Fitting a nanobody to a helical face of nitrogen regulatory protein P-II

The site on nitrogen regulatory protein P-II posed a problem of mixed chemistry. Its helices and neighboring loops presented amides, hydroxyls and charges beside aliphatic and aromatic side chains, so a binder had to cover nonpolar surface without depriving polar groups of partners. All structures here were computed, and every effect on binding is a prediction drawn from them rather than a measurement.

Target sequence: MELKNAKLVVIITEAAIESNIISLIKSMGIKGYTIYHGVTGEGDRGVRFGSGGLGGFGENVRIETVISSEEKAEKVMREVCEQYLNNYAGIVYATDVRVIRIEKFSKK

Starting nanobody: QVQLQESGGGLVQPGGSLRLSCAASGSIASANYMGWYRQPPGKQREWVATINKSNKTYYADSVKGRFAISRDNAKNTVYLQMNDLKPEDTAVYYCNALRKGSNSWGQGTQVTVSS

Here is the predicted structure of the unmutated complex.
């Protein structure tokens, strides 16, 4: 068993831009991510997620990806924030994690 | 709600150029972002370029220096100038408009780069 250090990058934002965010991070070489739908919440400084109203435009999404390169994790966070979070509610953050990989199977 | 229609796709040889246009049925001046995305054969859609309200532009690494996004608010049109085209640029290209309260996509235009 081998533990490897990585960054868990978390993006919480309006569901309306989910596909744009996914396409952006994939363009930076991100291949694996997890998406949580039906996410509700309030921003970390009282900023509320969503634009209001019930339905697709007021809902939030949480996107998670584990990134082994610190440089790539920082680039992902910077690009998401710079391109989208000035005009859309949300937050991007990272935390340190350790991951177990079965590289013999993942390389096939 | 804005409707988007792409045009300008076609068959081109490696090294060639194409200019894509995206005509909007309504004002794009209110859009927070306009963008181009592409879907290569057998792959998922990927981001290509974005232009914001202040005309700041962003590009995927794979197209930097070869592609240029621009817009003309008076004509409600977004452009993608594609130079030095390569076989890996072959894809359906989609226009996108992100407005407050809406996310609109066009139907796509095929670009094929083949000798």
């Amino acid at each position: 068993m081998e533990l490897k250090n990585a960054k868990l990058v978390v993006i919480i934002t309006e569901a309306a831009i989910e596909s744009n965010i996914i396409s952006l991070i994939k363009s930076m070489g991100i291949k694996g991510y997890t998406i949580y739908h039906g996410v509700t919440g309030e921003g970390d400084r009282g900023v509320r997620f969503g634009s209001g109203g019930l339905g697709g435009f007021g809902e939030n999404v949480r996107i998670e990806t584990v990134i082994s390169s610190e440089e790539k994790a920082e680039k992902v966070m910077r690009e998401v924030c710079e391109q989208y979070l000035n005009n859309y509610a949300g937050i991007v953050y990272a935390t340190d994690v350790r991951v177990i990989r079965i590289e013999k199977f993942s390389k096939k | 709600q804005v409707q988007l229609q792409e045009s300008g796709g076609g068959l081109v040889q490696p090294g060639g150029s194409l200019r894509l246009s995206c005509a909007a049925s309504g004002s794009i001046a209110s859009a927070n972002y306009m963008g181009w995305y592409r879907q290569p054969p057998g792959k998922q859609r990927e981001w290509v370029a974005t232009i914001n309200k202040s005309n700041k532009t962003y590009y995927a690494d794979s197209v930097k220096g070869r592609f240029a996004i621009s817009r003309d608010n008076a004509k409600n049109t977004v452009y993608l100038q594609m130079n030095d085209l390569k076989p890996e640029d072959t894809a359906v290209y989609y226009c996108n408009a992100l407005r407050k309260g809406s996310n609109s996509w066009g139907q796509g235009t095929q670009v094929t780069v083949s000798s």

Residues are numbered sequentially along each chain, not by an antibody scheme. In the starting model, the nanobody's framework residues Y37, Q44, R45 and W47 lay along the target helix bearing N20, S23 and K26. CDR1 and CDR2 met the target around Q83, and CDR3 reached its A16, I17 and N20. Each step mutated the baseline, meaning the best design up to that point.

The first step, G101→P, replaced a CDR3 glycine that had no persistent target contact. The variant ranked higher and became the baseline. The proline only grazed target A16, but binder K100 now packed against target Y88. Proline restricts the backbone, and it may have held the loop in a shape that presented this lysine.

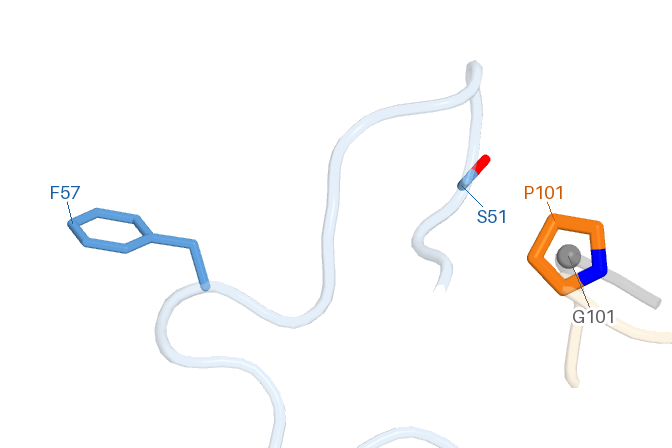
G101→P with target S51 and F57, showing the old side chain in gray, the new one in orange and target residues in blue. Throughout, dashed lines are the polar contacts of just the one model drawn; a bond that most other predictions lack is treated as absent in the text.

Y58→F removed the hydroxyl from a CDR2 ring resting on target Q83. The mutation was predicted to be roughly neutral and was not kept. Phenylalanine made the same contact, suggesting that the hydroxyl mattered little, although binder W47 lost its backbone hydrogen bond to target S23 and its packing on S27.

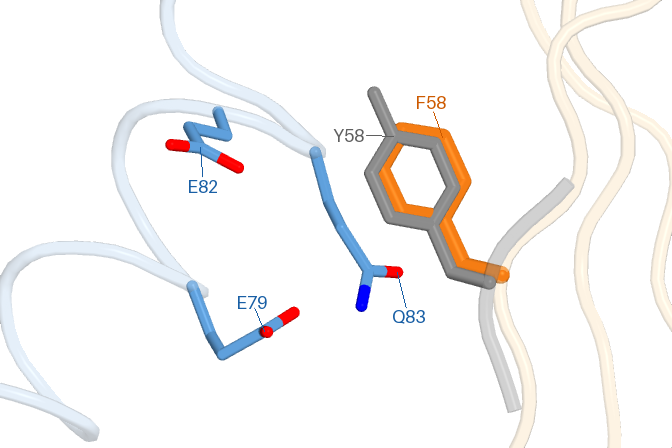
Y58→F with target E79, E82 and Q83.

R99→L/N103→V altered CDR3, where R99 brushed target Y88 and N103 hydrogen-bonded to target N20 and the backbone of A16. The result was a large predicted loss. Leucine still brushed Y88, while valine packed on A16 without the hydrogen bonds. Losing the amide was a plausible cause, but the mutations were not separated.

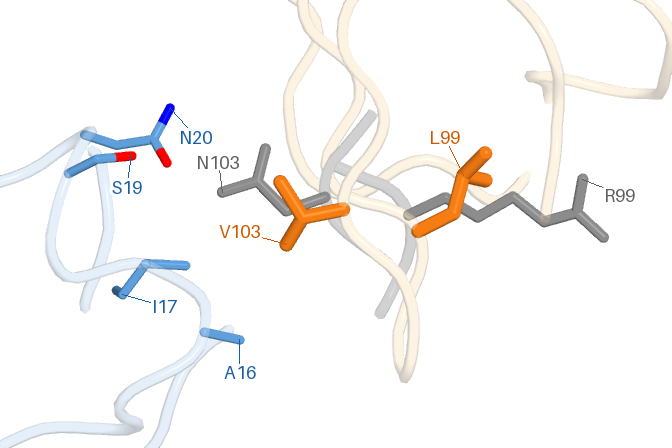
R99→L/N103→V with target A16, I17, S19 and N20.

L98→I reshaped a CDR3 side chain nestled among target I17, N20, Y84 and Y88. This was a poorer predicted binder. Isoleucine no longer reached Y84, and hydrogen bonds from binder W47 and T50 disappeared. Branching closer to the backbone probably fitted this patch less well.

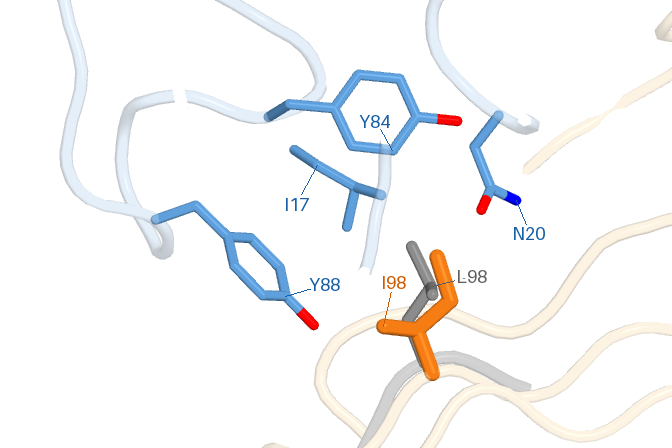
L98→I with target I17, N20, Y84 and Y88.

Y58→Q exchanged the ring lying against target Q83 for an amide. The predicted effect was strongly negative, and the complex could not be modeled with confidence. Since the hydroxyl had been dispensable, the position probably needed nonpolar surface that glutamine lacked.

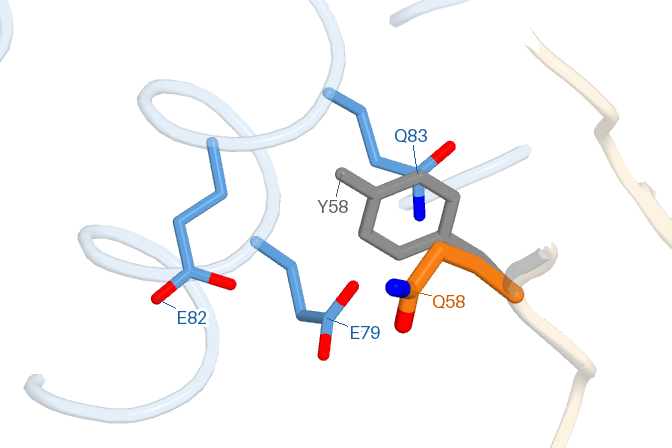
Y58→Q overlaid on the baseline pose, with target E79, E82 and Q83.

T50→H replaced a CDR2 hydrogen-bond partner of target Q83. The ranking hardly moved, and threonine stayed. Histidine packed on target Y84 and hydrogen-bonded to it, while binder Y37 lost its own bond to Y84 and W47 its backbone bond to S23. The gains and losses apparently canceled.

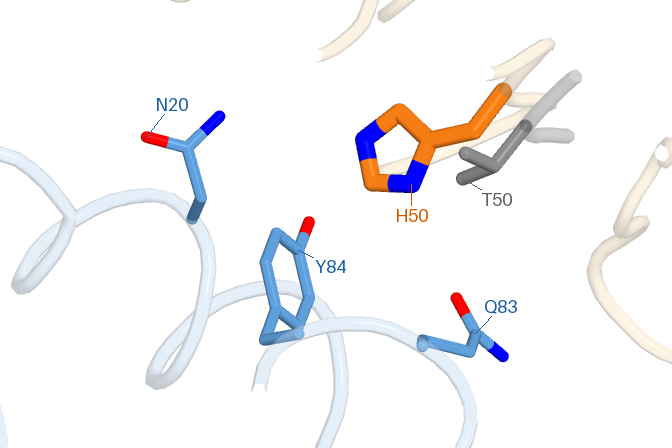
T50→H with target N20, Q83 and Y84.

N32→E/K100→G changed a CDR1 asparagine that packed on target N87 and the CDR3 lysine that lay on target Y88 and formed a salt bridge with E14. The pair was predicted to be highly deleterious and gave no reliable pose. Both mutations made the binder more negative near an acidic target residue, but this step alone could not apportion the effect.

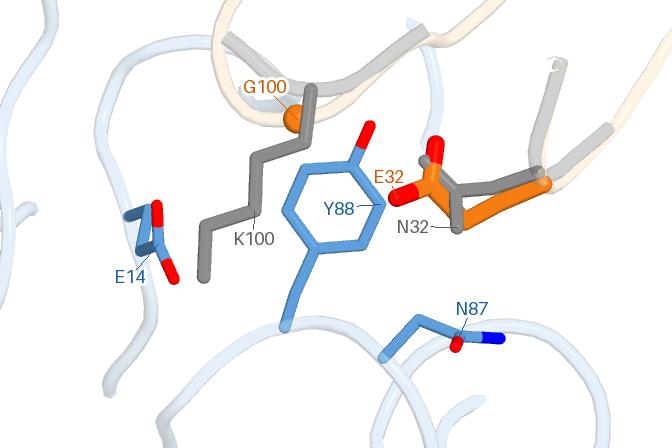
N32→E/K100→G overlaid on the baseline pose, with target E14, N87 and Y88.

L98→A shortened the leucine contacting target I17, N20, Y84 and Y88. The variant ranked far lower, and its placement was uncertain. A methyl group presumably could not span the patch that leucine had covered.

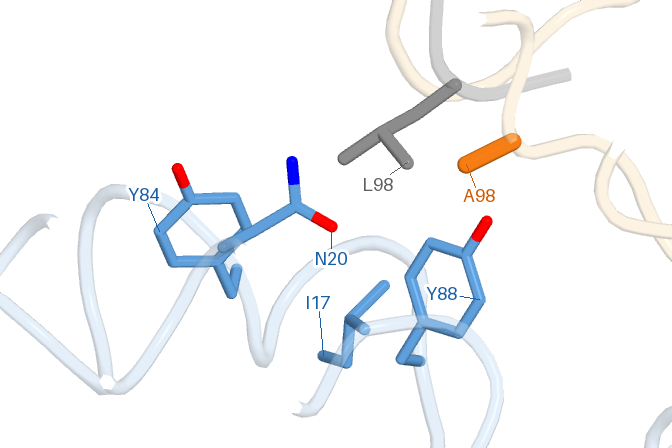
L98→A with target I17, N20, Y84 and Y88.

K100→G, now alone, removed the side chain that engaged target E14 and Y88. A large predicted loss followed, again without a dependable pose. This mutation was therefore sufficient to produce a loss like that seen alongside N32→E. Lysine probably served both by its charge and by laying its methylenes on the ring, though glycine may also have loosened the loop.

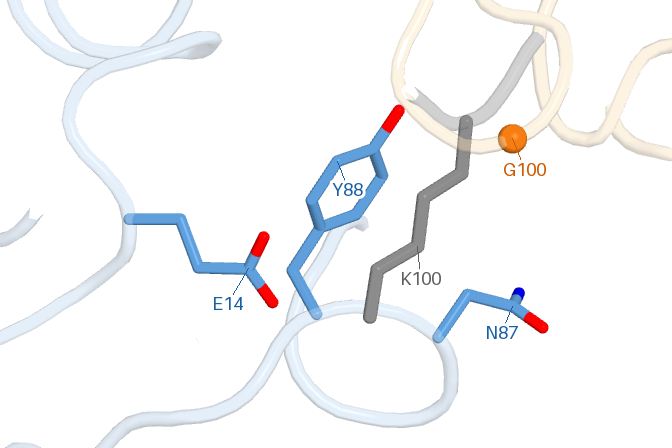
K100→G overlaid on the baseline pose, with target E14, N87 and Y88.

Y58→R/P101→Q replaced the tyrosine on target Q83 and the proline at the edge of target A16. This was a much poorer predicted binder, with no well-defined complex. A strongly polar residue at 58 and a more flexible CDR3 were both credible causes, and neither was isolated.

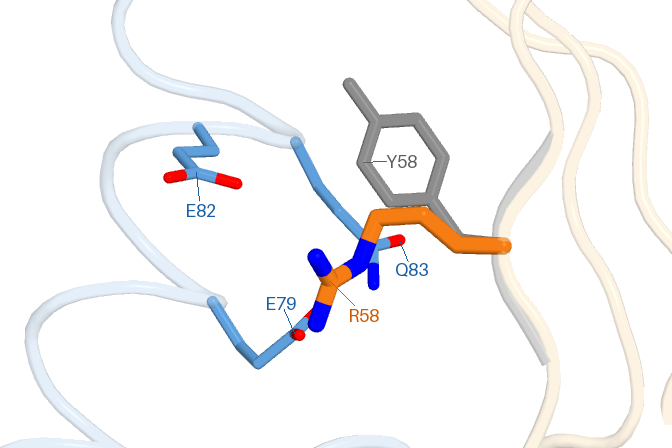
Y58→R overlaid on the baseline pose, with target E79, E82 and Q83.

T50→V swapped the hydroxyl that bonded to target Q83 for a methyl group of similar size. The predicted effect was sharply negative, and no trustworthy pose emerged. Because the bulkier histidine had been tolerated, hydrogen bonding seemed more important here than shape.

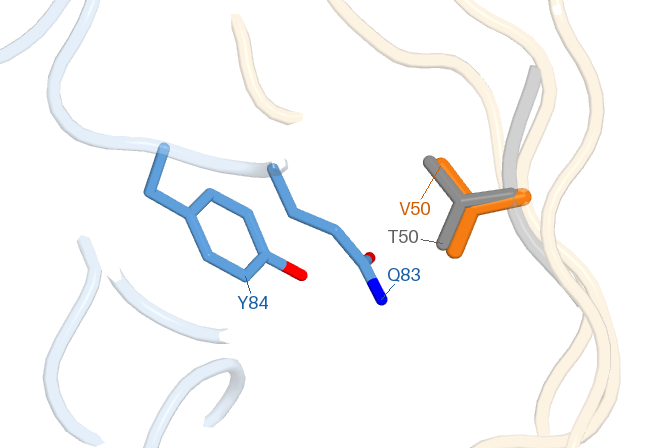
T50→V overlaid on the baseline pose, with target Q83 and Y84.

Y58→M/R99→Q changed the ring packed on target Q83 and the arginine that grazed target Y88. The pair brought a predicted gain and became the baseline. Methionine preserved the packing, while glutamine made no lasting contact. In the framework, binder Q44 gained a hydrogen bond to the target's Y33, and binder E46 settled against target K26 and S27. A small shift of the whole nanobody may have helped, though this step could credit neither mutation alone.

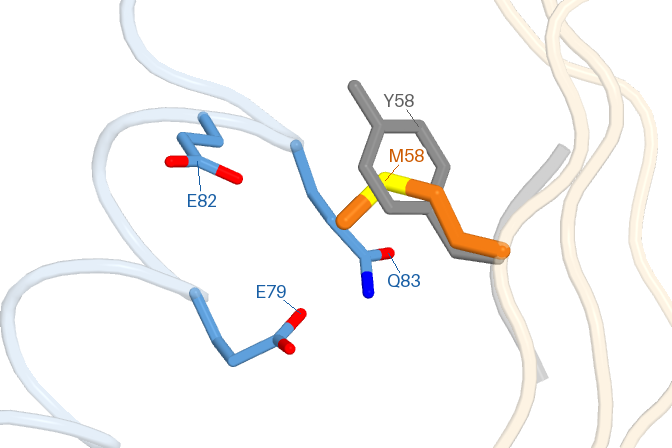
Y58→M with target E79, E82 and Q83.

Y33→W enlarged the binder's CDR1 tyrosine, which packed on target Q83 and Y84 and hydrogen-bonded to the Q83 backbone. The variant ranked much lower. Tryptophan kept the Q83 contacts but not the one with Y84, and binder E46 came away from target K26. The larger ring may have disturbed the seating of the nanobody.

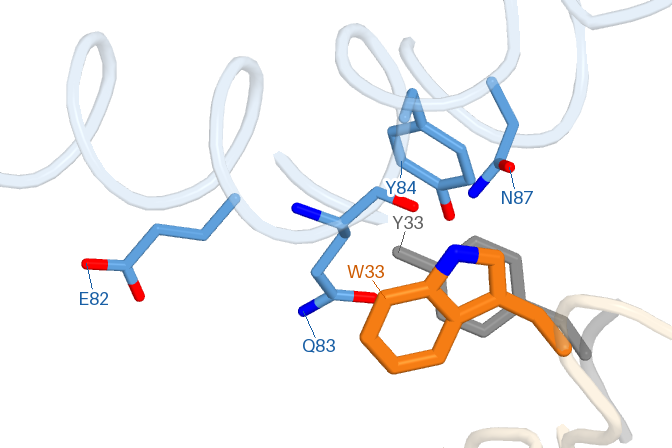
Binder Y33→W with target E82, Q83, Y84 and N87.

Y33→T shrank the same binder tyrosine beside target Q83 and Y84. It was predicted to be beneficial and was carried forward. Threonine made only glancing contact with Q83, and binder L98 no longer packed on target Y88. The contacts did not explain the gain, but the contrast with tryptophan suggested that bulk was costly here.

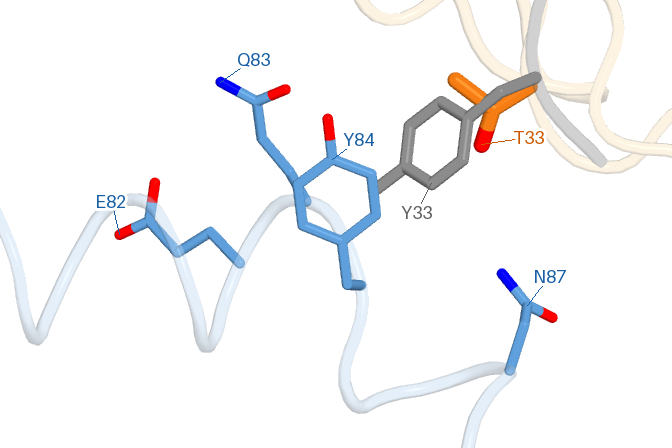
Binder Y33→T with target E82, Q83, Y84 and N87.

L98→M put an unbranched chain in place of the leucine, which now sat on target I17 and Y84. The predicted effect was negative. Methionine touched Y84 and Y88 but left I17, and the variant fell short despite a new salt bridge from binder K56 to target E82 and packing of binder W105 on target N20. Leucine seemed best shaped to reach I17 and Y84 together.

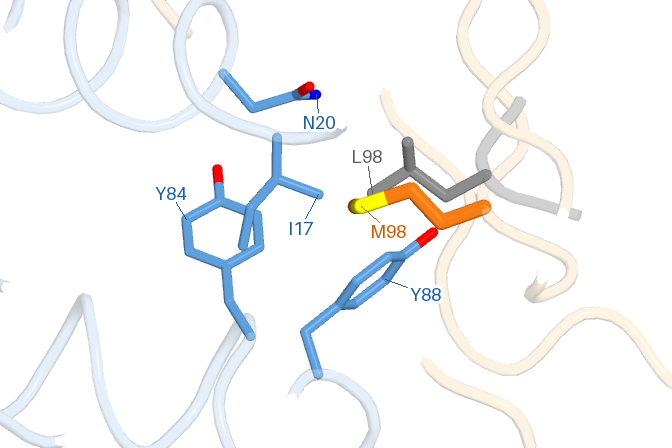
L98→M with target I17, N20, Y84 and Y88.

M58→F/Q99→R replaced the methionine on target Q83 and a glutamine with no steady partner. The outcome was a predicted loss. Phenylalanine covered target E82 and Q83, the backbone of R99 bonded to target Y88, and binder K56 paired with E82. However, binder Y37 stopped packing on target N20, and Q44 lost its packing on target K26 and its bond to target Y33. The weakened framework contacts may have outweighed the additions.

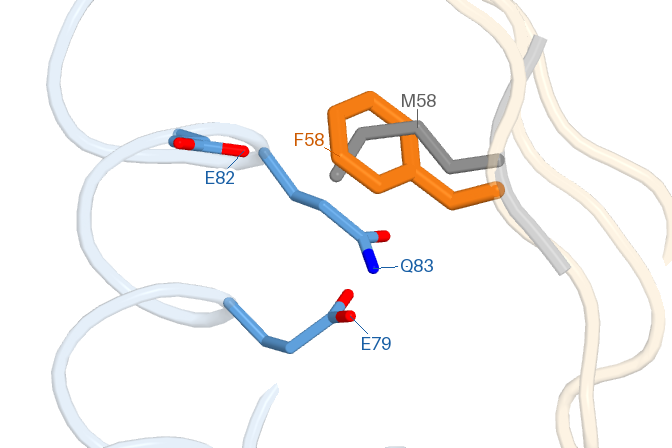
M58→F, from the paired mutation, with target E79, E82 and Q83.

M58→F alone replaced the methionine against target Q83 while leaving Q99 in place. It was predicted to be about neutral, so methionine remained. The ring again covered target E82 and Q83, with some reshuffling of framework contacts. The comparison implicated Q99→R in the preceding loss and suggested that R99→Q had driven the earlier gain, although direct contacts did not show why.

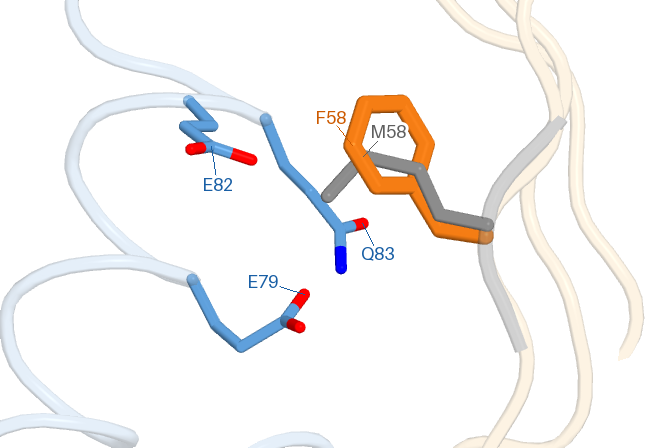
M58→F with target E79, E82 and Q83.

N32→S/N103→F replaced the asparagine packed on target N87 and the one bonded to target N20 and the A16 backbone. The variant was a far poorer predicted binder, and its pose was unresolved. As with valine, a nonpolar residue at 103 could not supply those hydrogen bonds, but the accompanying mutation again prevented firm attribution.

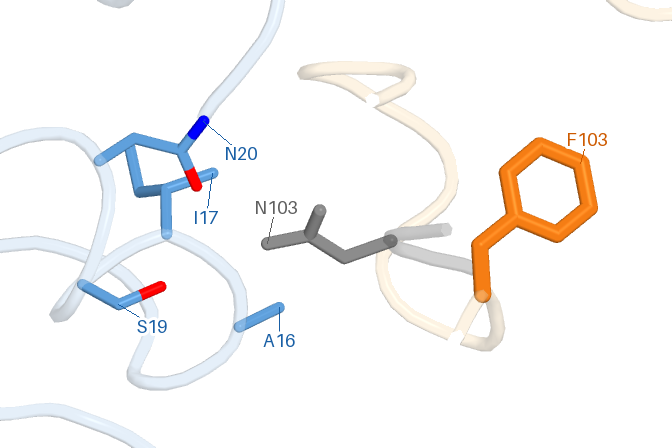
N103→F overlaid on the baseline pose, with target A16, I17, S19 and N20.

The best design carried Y33→T/Y58→M/R99→Q/G101→P. It had a confidently modeled interface and ranked far higher than the starting nanobody.

Final nanobody: QVQLQESGGGLVQPGGSLRLSCAASGSIASANTMGWYRQPPGKQREWVATINKSNKTMYADSVKGRFAISRDNAKNTVYLQMNDLKPEDTAVYYCNALQKPSNSWGQGTQVTVSS

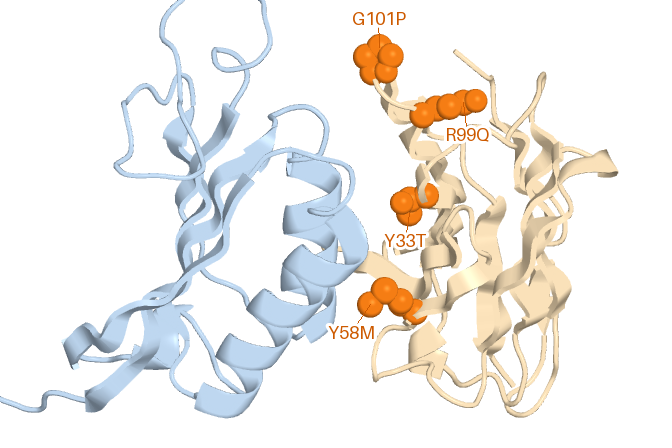
The final complex, with the target in pale blue, the binder in pale orange and side chains that differ from the start as orange spheres.

For this target, the predictions favored leucine at binder position 98 against target I17 and Y84, and lysine at 100 to pair with target E14 and lie on Y88. They favored a hydrogen-bonding side chain at 50 and a sizable, mostly nonpolar one at 58, both near target Q83. Asparagine at 103 also appeared valuable, though it was only changed in pairs. Binder Y37, Q44, R45, E46, W47 and N96 held the target helix from N20 to S27, and binder D61 paired with target K75, but none of these was mutated.

Positions with little direct contact in the final model mattered too, with threonine preferred at 33, glutamine at 99 and proline at 101. The predictions argued against tryptophan at 33, valine at 50, glutamine at 58, glycine at 100, and shortening or reshaping the leucine at 98.